Researcher: A phenylalanine on a loop, flanked by an aspartate and a glycine, marks this site on elongation factor P lysine hydroxylase.

The target is: MNSTHHYEQLIEIFNSCFADDFNTRLIKGDDEPIYLPADAEVPYNRIVFAHGFYASAIHEISHWCIAGKARRELVDFGYWYCPDGRDAQTQSQFEDVEVKPQALDWLFCVAAGYPFNVSCDNLEGDFEPDRVVFQRRVHAQVMDYLTNGIPERPARFIKALQNYYHTPELTAEQFPWPEALN

The starting minibinder is: QPPPPLSPSQRRLRARLLNQLESYQEEYLRLRRENGSGSNSREIRRVKREFQQANLEYYRQFDDD

Co-folded model of the target and the binder:
């Protein structure tokens, strides 16, 4: 069934797109995500996603697609982890930098036929994010990508997902405006 | 469509943040070698947190698609 989604499929698709040209492979990790540049012991770059979750792998691929060449030469621990929670200003800063990666998440999910949910939770902090407001910012970024162009790496991965899962070309109608439910 | 060129002050900030991130990477690798895989949790978590703060600032300022 092509509607069944397993992270091993993402490993196969990603590596077919990027193992040769970018010397980069998607790797299932344990507890925490990390990006590791090639070194003397492992001669390829590694995107390590946590817990074997399909959505986690998608999200790490999205961050990799945002990272420029200078950043891809360094270890990257991400920025989404905040053990003491985020106050309103820190949450706003986090949301600002998450708009583009989560817009790519949405594009990738639709290309794969997989349900999309924004991730802006602040489970350990006192400030509660407005999920609909954030998702509307993400929606605007998706529209910008569809109108003005999707960068090379994410565009290649979208095409590969569409081919693997037999999904149609992306159109604006596949990305409904987030409704205000609060 | 290519992004506009960085201003001189933006280039200096980018260079400072990249140097900071490289320093945290080197500290992380040193701590891993010195502490071994089983004893590195608190210092490694601190270095990762400091890295993540600088990393957040980098991505707030620079869009390097």

How do they meet?

Modeller: Every structure and outcome here is predicted, not measured, and real binding may differ. The binder's two helices lie against the target's loop from L74 to Y79, which includes that phenylalanine, F77, and against helical target residues such as R71 and V97.

Researcher: Call the best design so far the parent. In its tail, D63 forms a salt bridge with target K100. Sort D63S: stronger binder, weaker binder, or no change?

Modeller: No predicted change, so the parent stays. Serine only grazes K100, suggesting that the bridge adds little.

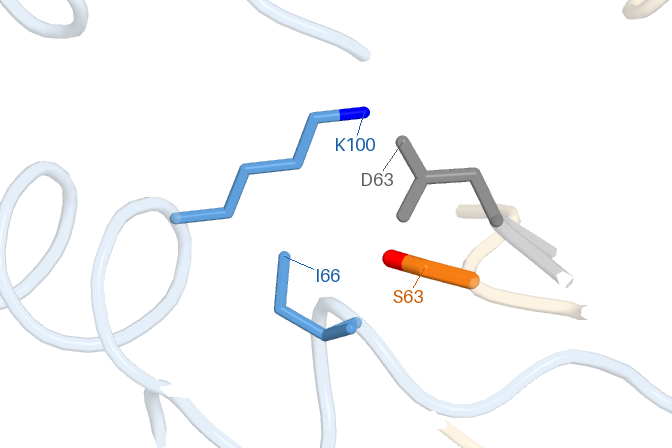
D63S near target I66 and K100, with the old side chain gray, the new orange and target residues blue. Each close-up shows one of several predicted models, with close polar atoms joined by dashes; the discussion ignores those that don't recur across predictions.

Researcher: N55, on helix 2, hydrogen-bonds to target R71, D76 and the G78 backbone. Tell me if N55Q compromises binding.

Modeller: No, modelled binding is intact, though the parent keeps N55. The longer glutamine bonds to the target's V75 backbone instead, and nearby packing rearranges, which may compensate.

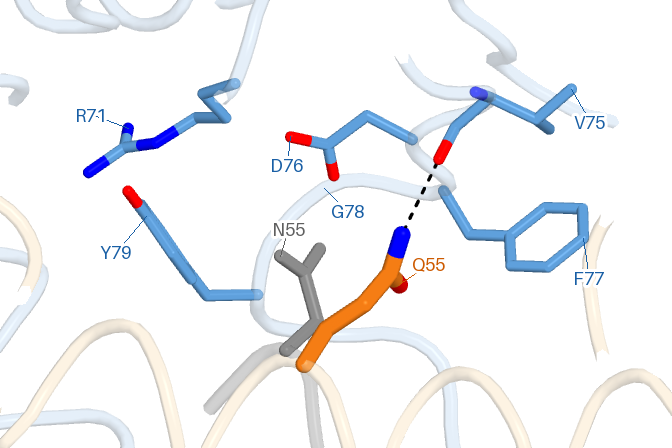
N55Q with target R71, V75, D76 and G78.

Researcher: N55V replaces the same hydrogen-bonding amide. True or false: this design and the parent bind about equally?

Modeller: False; it is predicted to bind far worse. No reliable placement emerges, plausibly because valine's side chain cannot hydrogen-bond to the polar groups here.

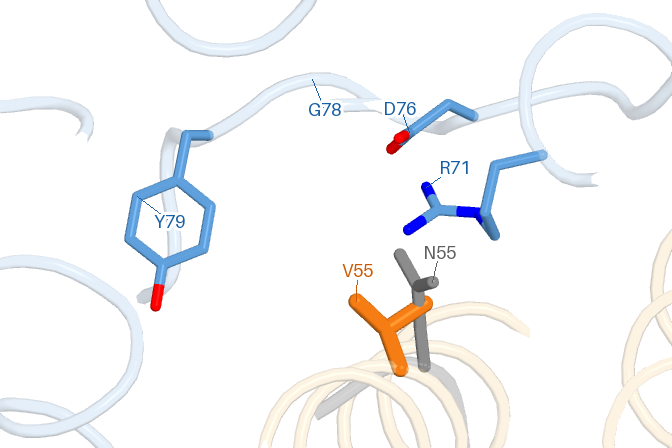
N55V with target R71, D76, G78 and Y79.

Researcher: Q25, on helix 1, touches target L74 and V75 and hydrogen-bonds to the V75 backbone. Suppose Q25E were introduced. What would happen?

Modeller: Binding is expected to improve, and this becomes the parent. Glutamate keeps the V75 bond and packing, while binder L18 reaches target R71. A carboxylate may accept a backbone hydrogen bond better, though the contacts don't settle that.

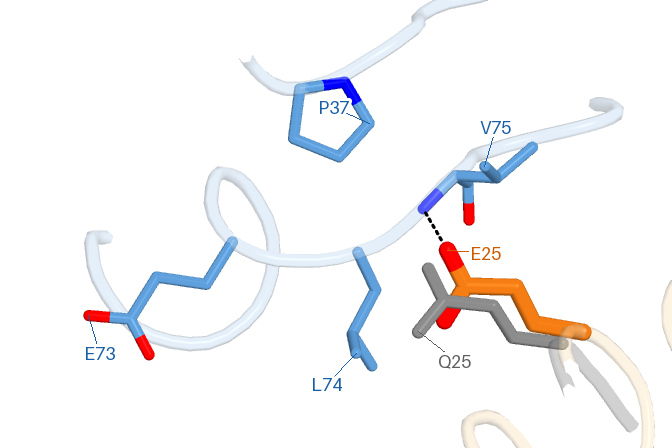
Q25E beside target L74 and V75.

Researcher: Binder E22 rests on target L74, E25 bonds to V75, and L56 on helix 2 meets Y79 and V97. Does E22K/E25Q/L56F reduce affinity?

Modeller: Yes, predicted affinity falls. K22 and Q25 both touch L74, Q25 retains the V75 bond, and F56 trades Y79 for target F94. Undoing Q25E probably contributes, but the three effects aren't separated.

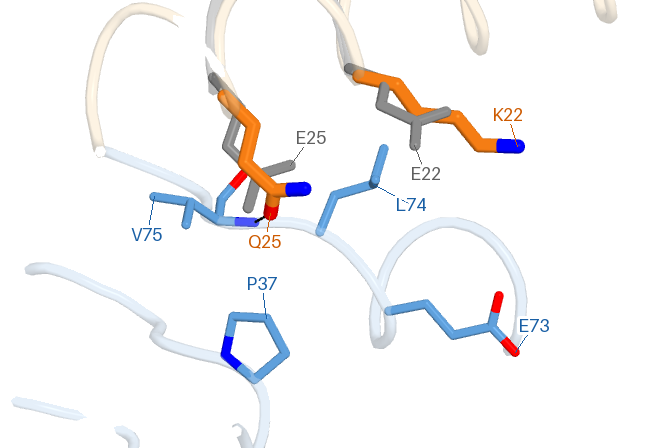
E25Q and E22K near target E73, L74 and V75.

Researcher: In the tail, D64 brushes target I66, G68 and K69. Is the D64N design a weaker or stronger partner?

Modeller: Apparently neither, by prediction, so it isn't kept. N64 gains a backbone hydrogen bond with target K100, and binder Y28 bonds to target E32, while binder R60 loses a salt bridge to target D96. These changes may offset one another.

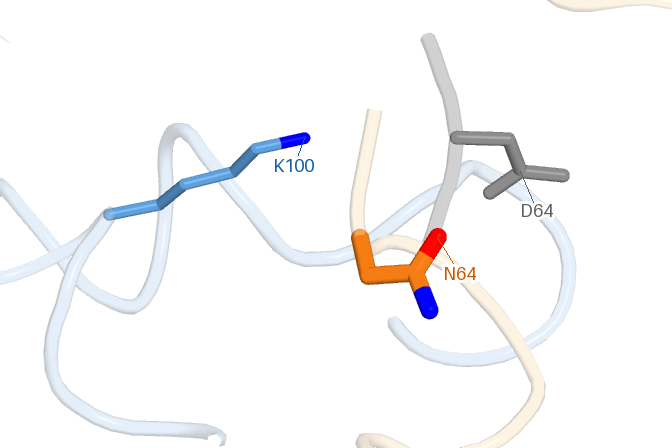
D64N near target K100, with the old binder overlaid on the new pose.

Researcher: Back to N55 and its bonds to target R71, D76 and G78. Where does N55W belong: stronger, weaker or unchanged?

Modeller: Weaker, as computed. Tryptophan lies against R71, L74 and D76 and bonds to D76 and the V75 backbone, but binder L18 and L21 lose R71. Its bulk may disturb the neighbouring packing.

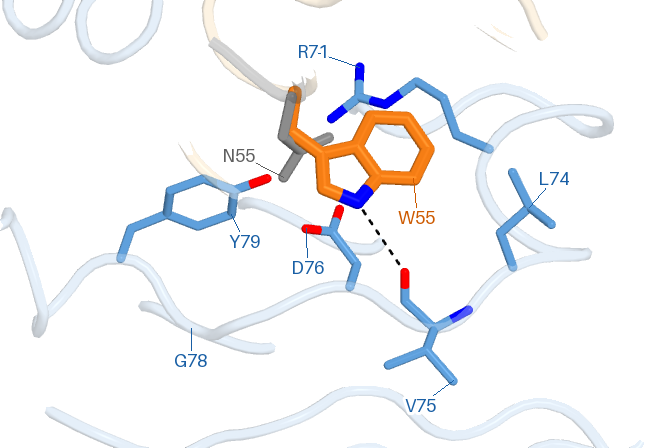
N55W among target R71, L74, V75 and D76.

Researcher: N55M puts a flexible side chain among those same polar partners. Tell me whether it compromises binding.

Modeller: Yes, predicted binding suffers greatly, with no dependable pose. Methionine, like valine, lacks a side-chain hydrogen-bond donor. Glutamine and tryptophan have one, which may explain why they fare better.

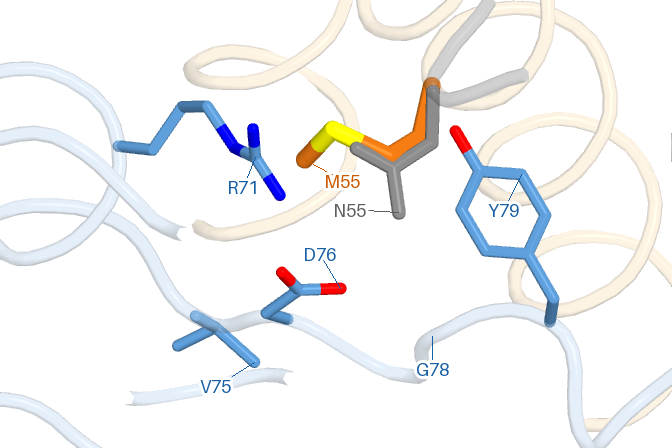
N55M with target R71, D76 and G78.

Researcher: On helix 1, L21 leans on target R71. On helix 2, R49 skims target W80, and R60 pairs with D96 and touches V97. True or false: L21Y/R49F/R60E binds about as well as the parent?

Modeller: False; modelled binding is far worse, and the binder shifts. Y21 meets target L74 and the V75 backbone, F49 meets C82 and P83, and E60 finds no lasting partner. Binder L18 and N55 also lose R71. Releasing that arginine may be costly, but no single mutation can be blamed.

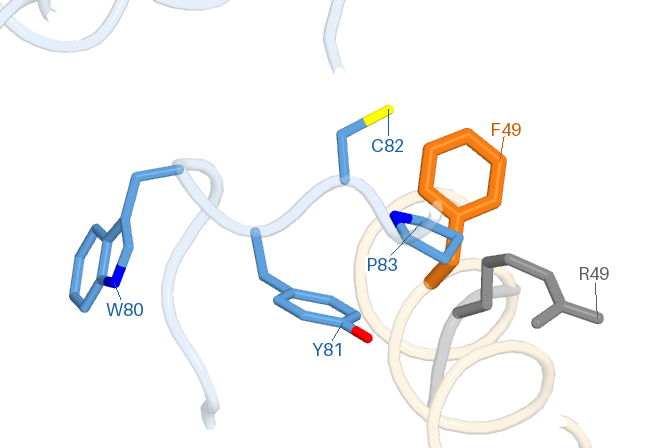
R49F beside target W80, C82 and P83.

Researcher: The binder's terminal D65 forms salt bridges with target R72 and R153 and bonds to the K69 backbone. Suppose it became D65Y?

Modeller: Binding would probably weaken, the prediction says. Tyrosine only brushes target G68 and K69, and binder R60 loses its D96 bridge. The lost charge pairing is a plausible cause.

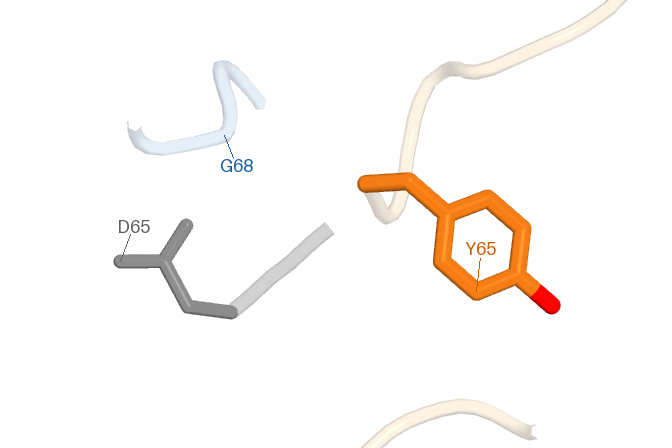
D65Y near target G68, with the old binder overlaid on the new pose.

Researcher: L21M changes only the leucine resting against target R71. Does it reduce affinity?

Modeller: Yes, computed affinity drops sharply. Methionine still touches R71, and although binder R60 loses its D96 bridge, the contacts don't explain so large an effect. Leucine's branched shape may fit better.

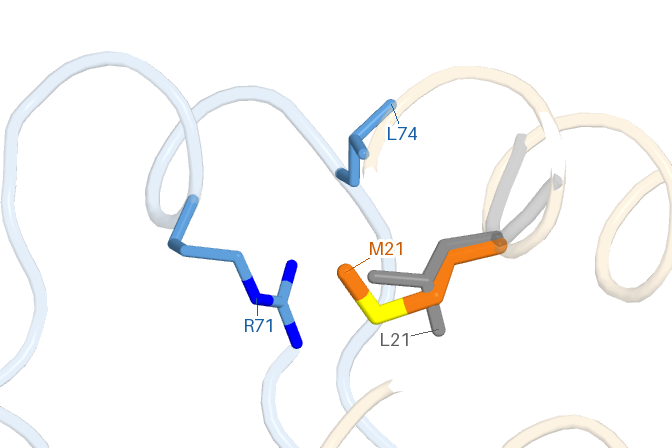
L21M beside target R71 and L74.

Researcher: What about R60 itself, which bridges to target D96 and touches V97? Is the R60M design a weaker or stronger partner?

Modeller: Neither, it appears from the prediction, and the parent stays. Methionine lies against target Q93 and V97, so packing seems sufficient without the bridge.

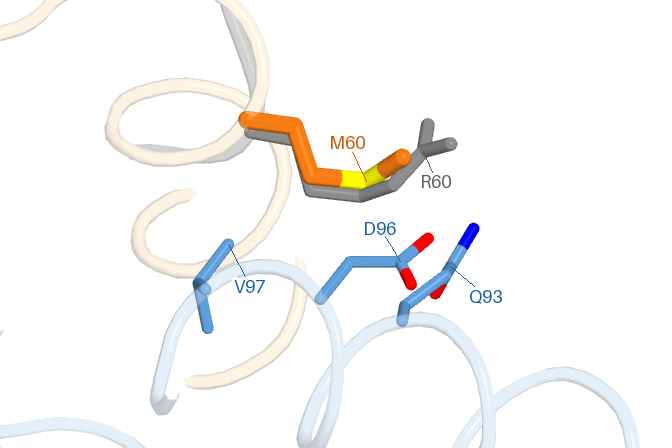
R60M with target Q93, D96 and V97.

Researcher: Binder E25 bonds to target V75, Y28 on helix 1 touches F77, and Q52 on helix 2 touches W80. Sort E25R/Y28H/Q52R: stronger, weaker or no change?

Modeller: Much weaker, as modelled, with no trustworthy pose to read contacts from. Reversing the charge at position 25 or shrinking the ring at 28 could matter, but neither is tested alone.

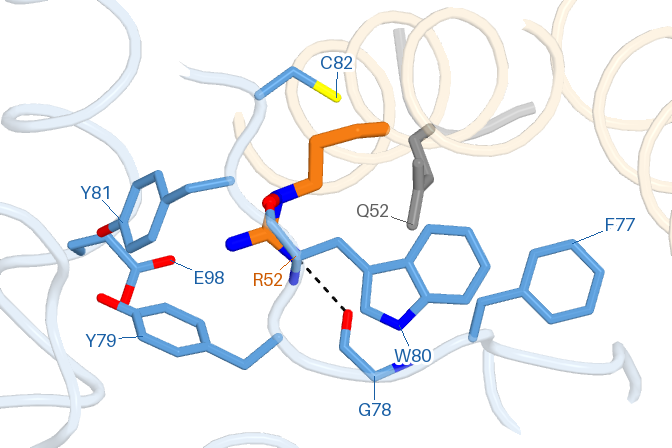
Q52R with target F77, Y79 and W80.

Researcher: Y28W enlarges the ring that meets target F77. Tell me if that compromises binding.

Modeller: It doesn't; predicted binding strengthens, and Y28W joins Q25E in the parent. Tryptophan keeps F77 and adds target I34, L36 and V75, probably covering this hydrophobic patch more fully. Binder K48 also reaches F77, while R60 loses its bridge.

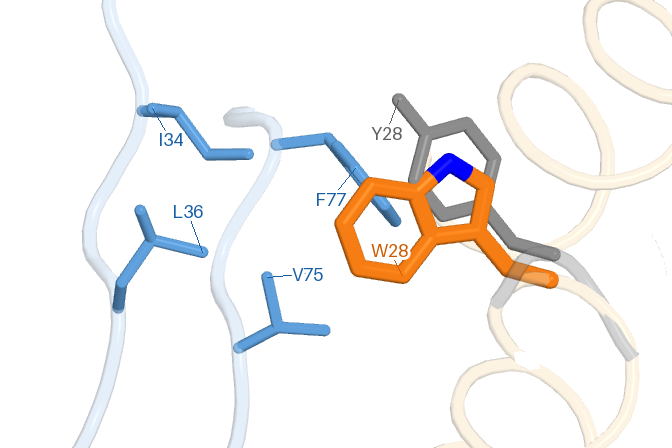
Y28W among target I34, L36, V75 and F77.

Researcher: In this parent, Q52 bonds to the target's F77 backbone and lies along F77 to Y79. D63 touches target A67 and bonds to the G68 backbone, and D65 pairs with R72 and R153. True or false: Q52R/D63Q/D65Y binds about as well as the parent?

Modeller: False; it is predicted to bind better, and all three mutations are kept. R52 forms a salt bridge with target E32 and touches Y79. Q63 meets target I66 and bonds to the V97 backbone, while Y65 hardly reaches G68. The new bridge may help, but credit belongs to the set: D65Y alone hurts an earlier parent, and Q52R also appears in a much poorer combination.

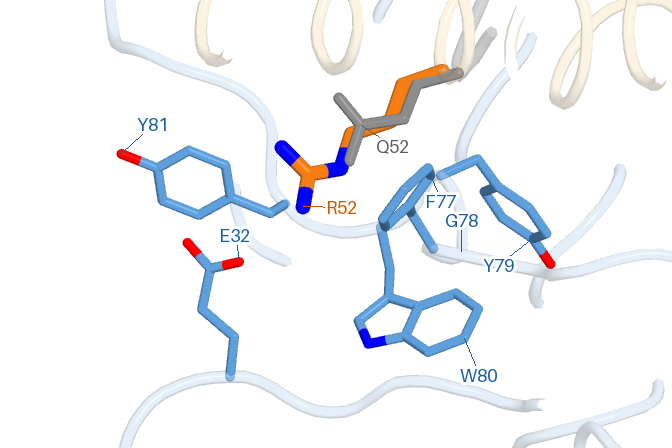
Q52R with target E32, F77 and Y79.

Researcher: Which design is best overall?

Modeller: Q25E/Y28W/Q52R/D63Q/D65Y, predicted to bind far better than the start, with a confidently modelled interface.

Its sequence is: QPPPPLSPSQRRLRARLLNQLESYEEEWLRLRRENGSGSNSREIRRVKREFRQANLEYYRQFQDY

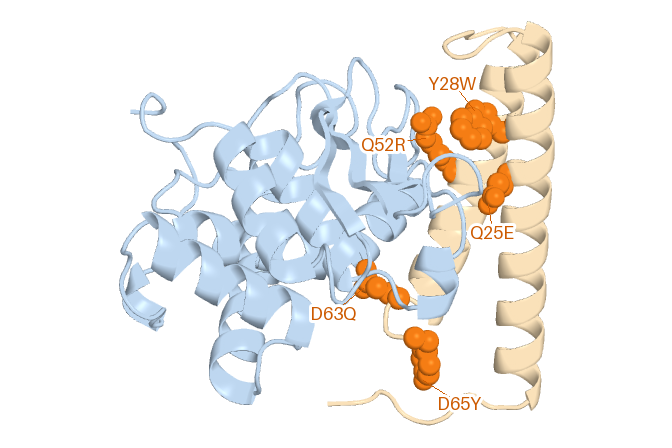
The final complex, with the target pale blue, the binder pale orange and side chains differing from the start as orange spheres.

Researcher: What does this target want from a binder?

Modeller: The predictions favor hydrogen bonds to the target's loop, surrounded by close packing. Binder position 55 does best with an amide, asparagine reaching target R71, D76 and G78. Position 25 prefers glutamate against the V75 backbone, 21 leucine against R71, and 28 tryptophan over target I34, L36, V75 and F77. Binder F51, L56, Y58 and Y59 complete the packing, though none is varied alone.

Arginine at 52, facing target E32, is favored in company with binder Q63 and Y65. Positions 60, 63 and 64 each tolerate a neutral replacement. The predictions discourage nonpolar or bulky side chains at 55, methionine at 21, tyrosine at 65 on its own, and combinations that give up E25 or pull the binder away from target R71.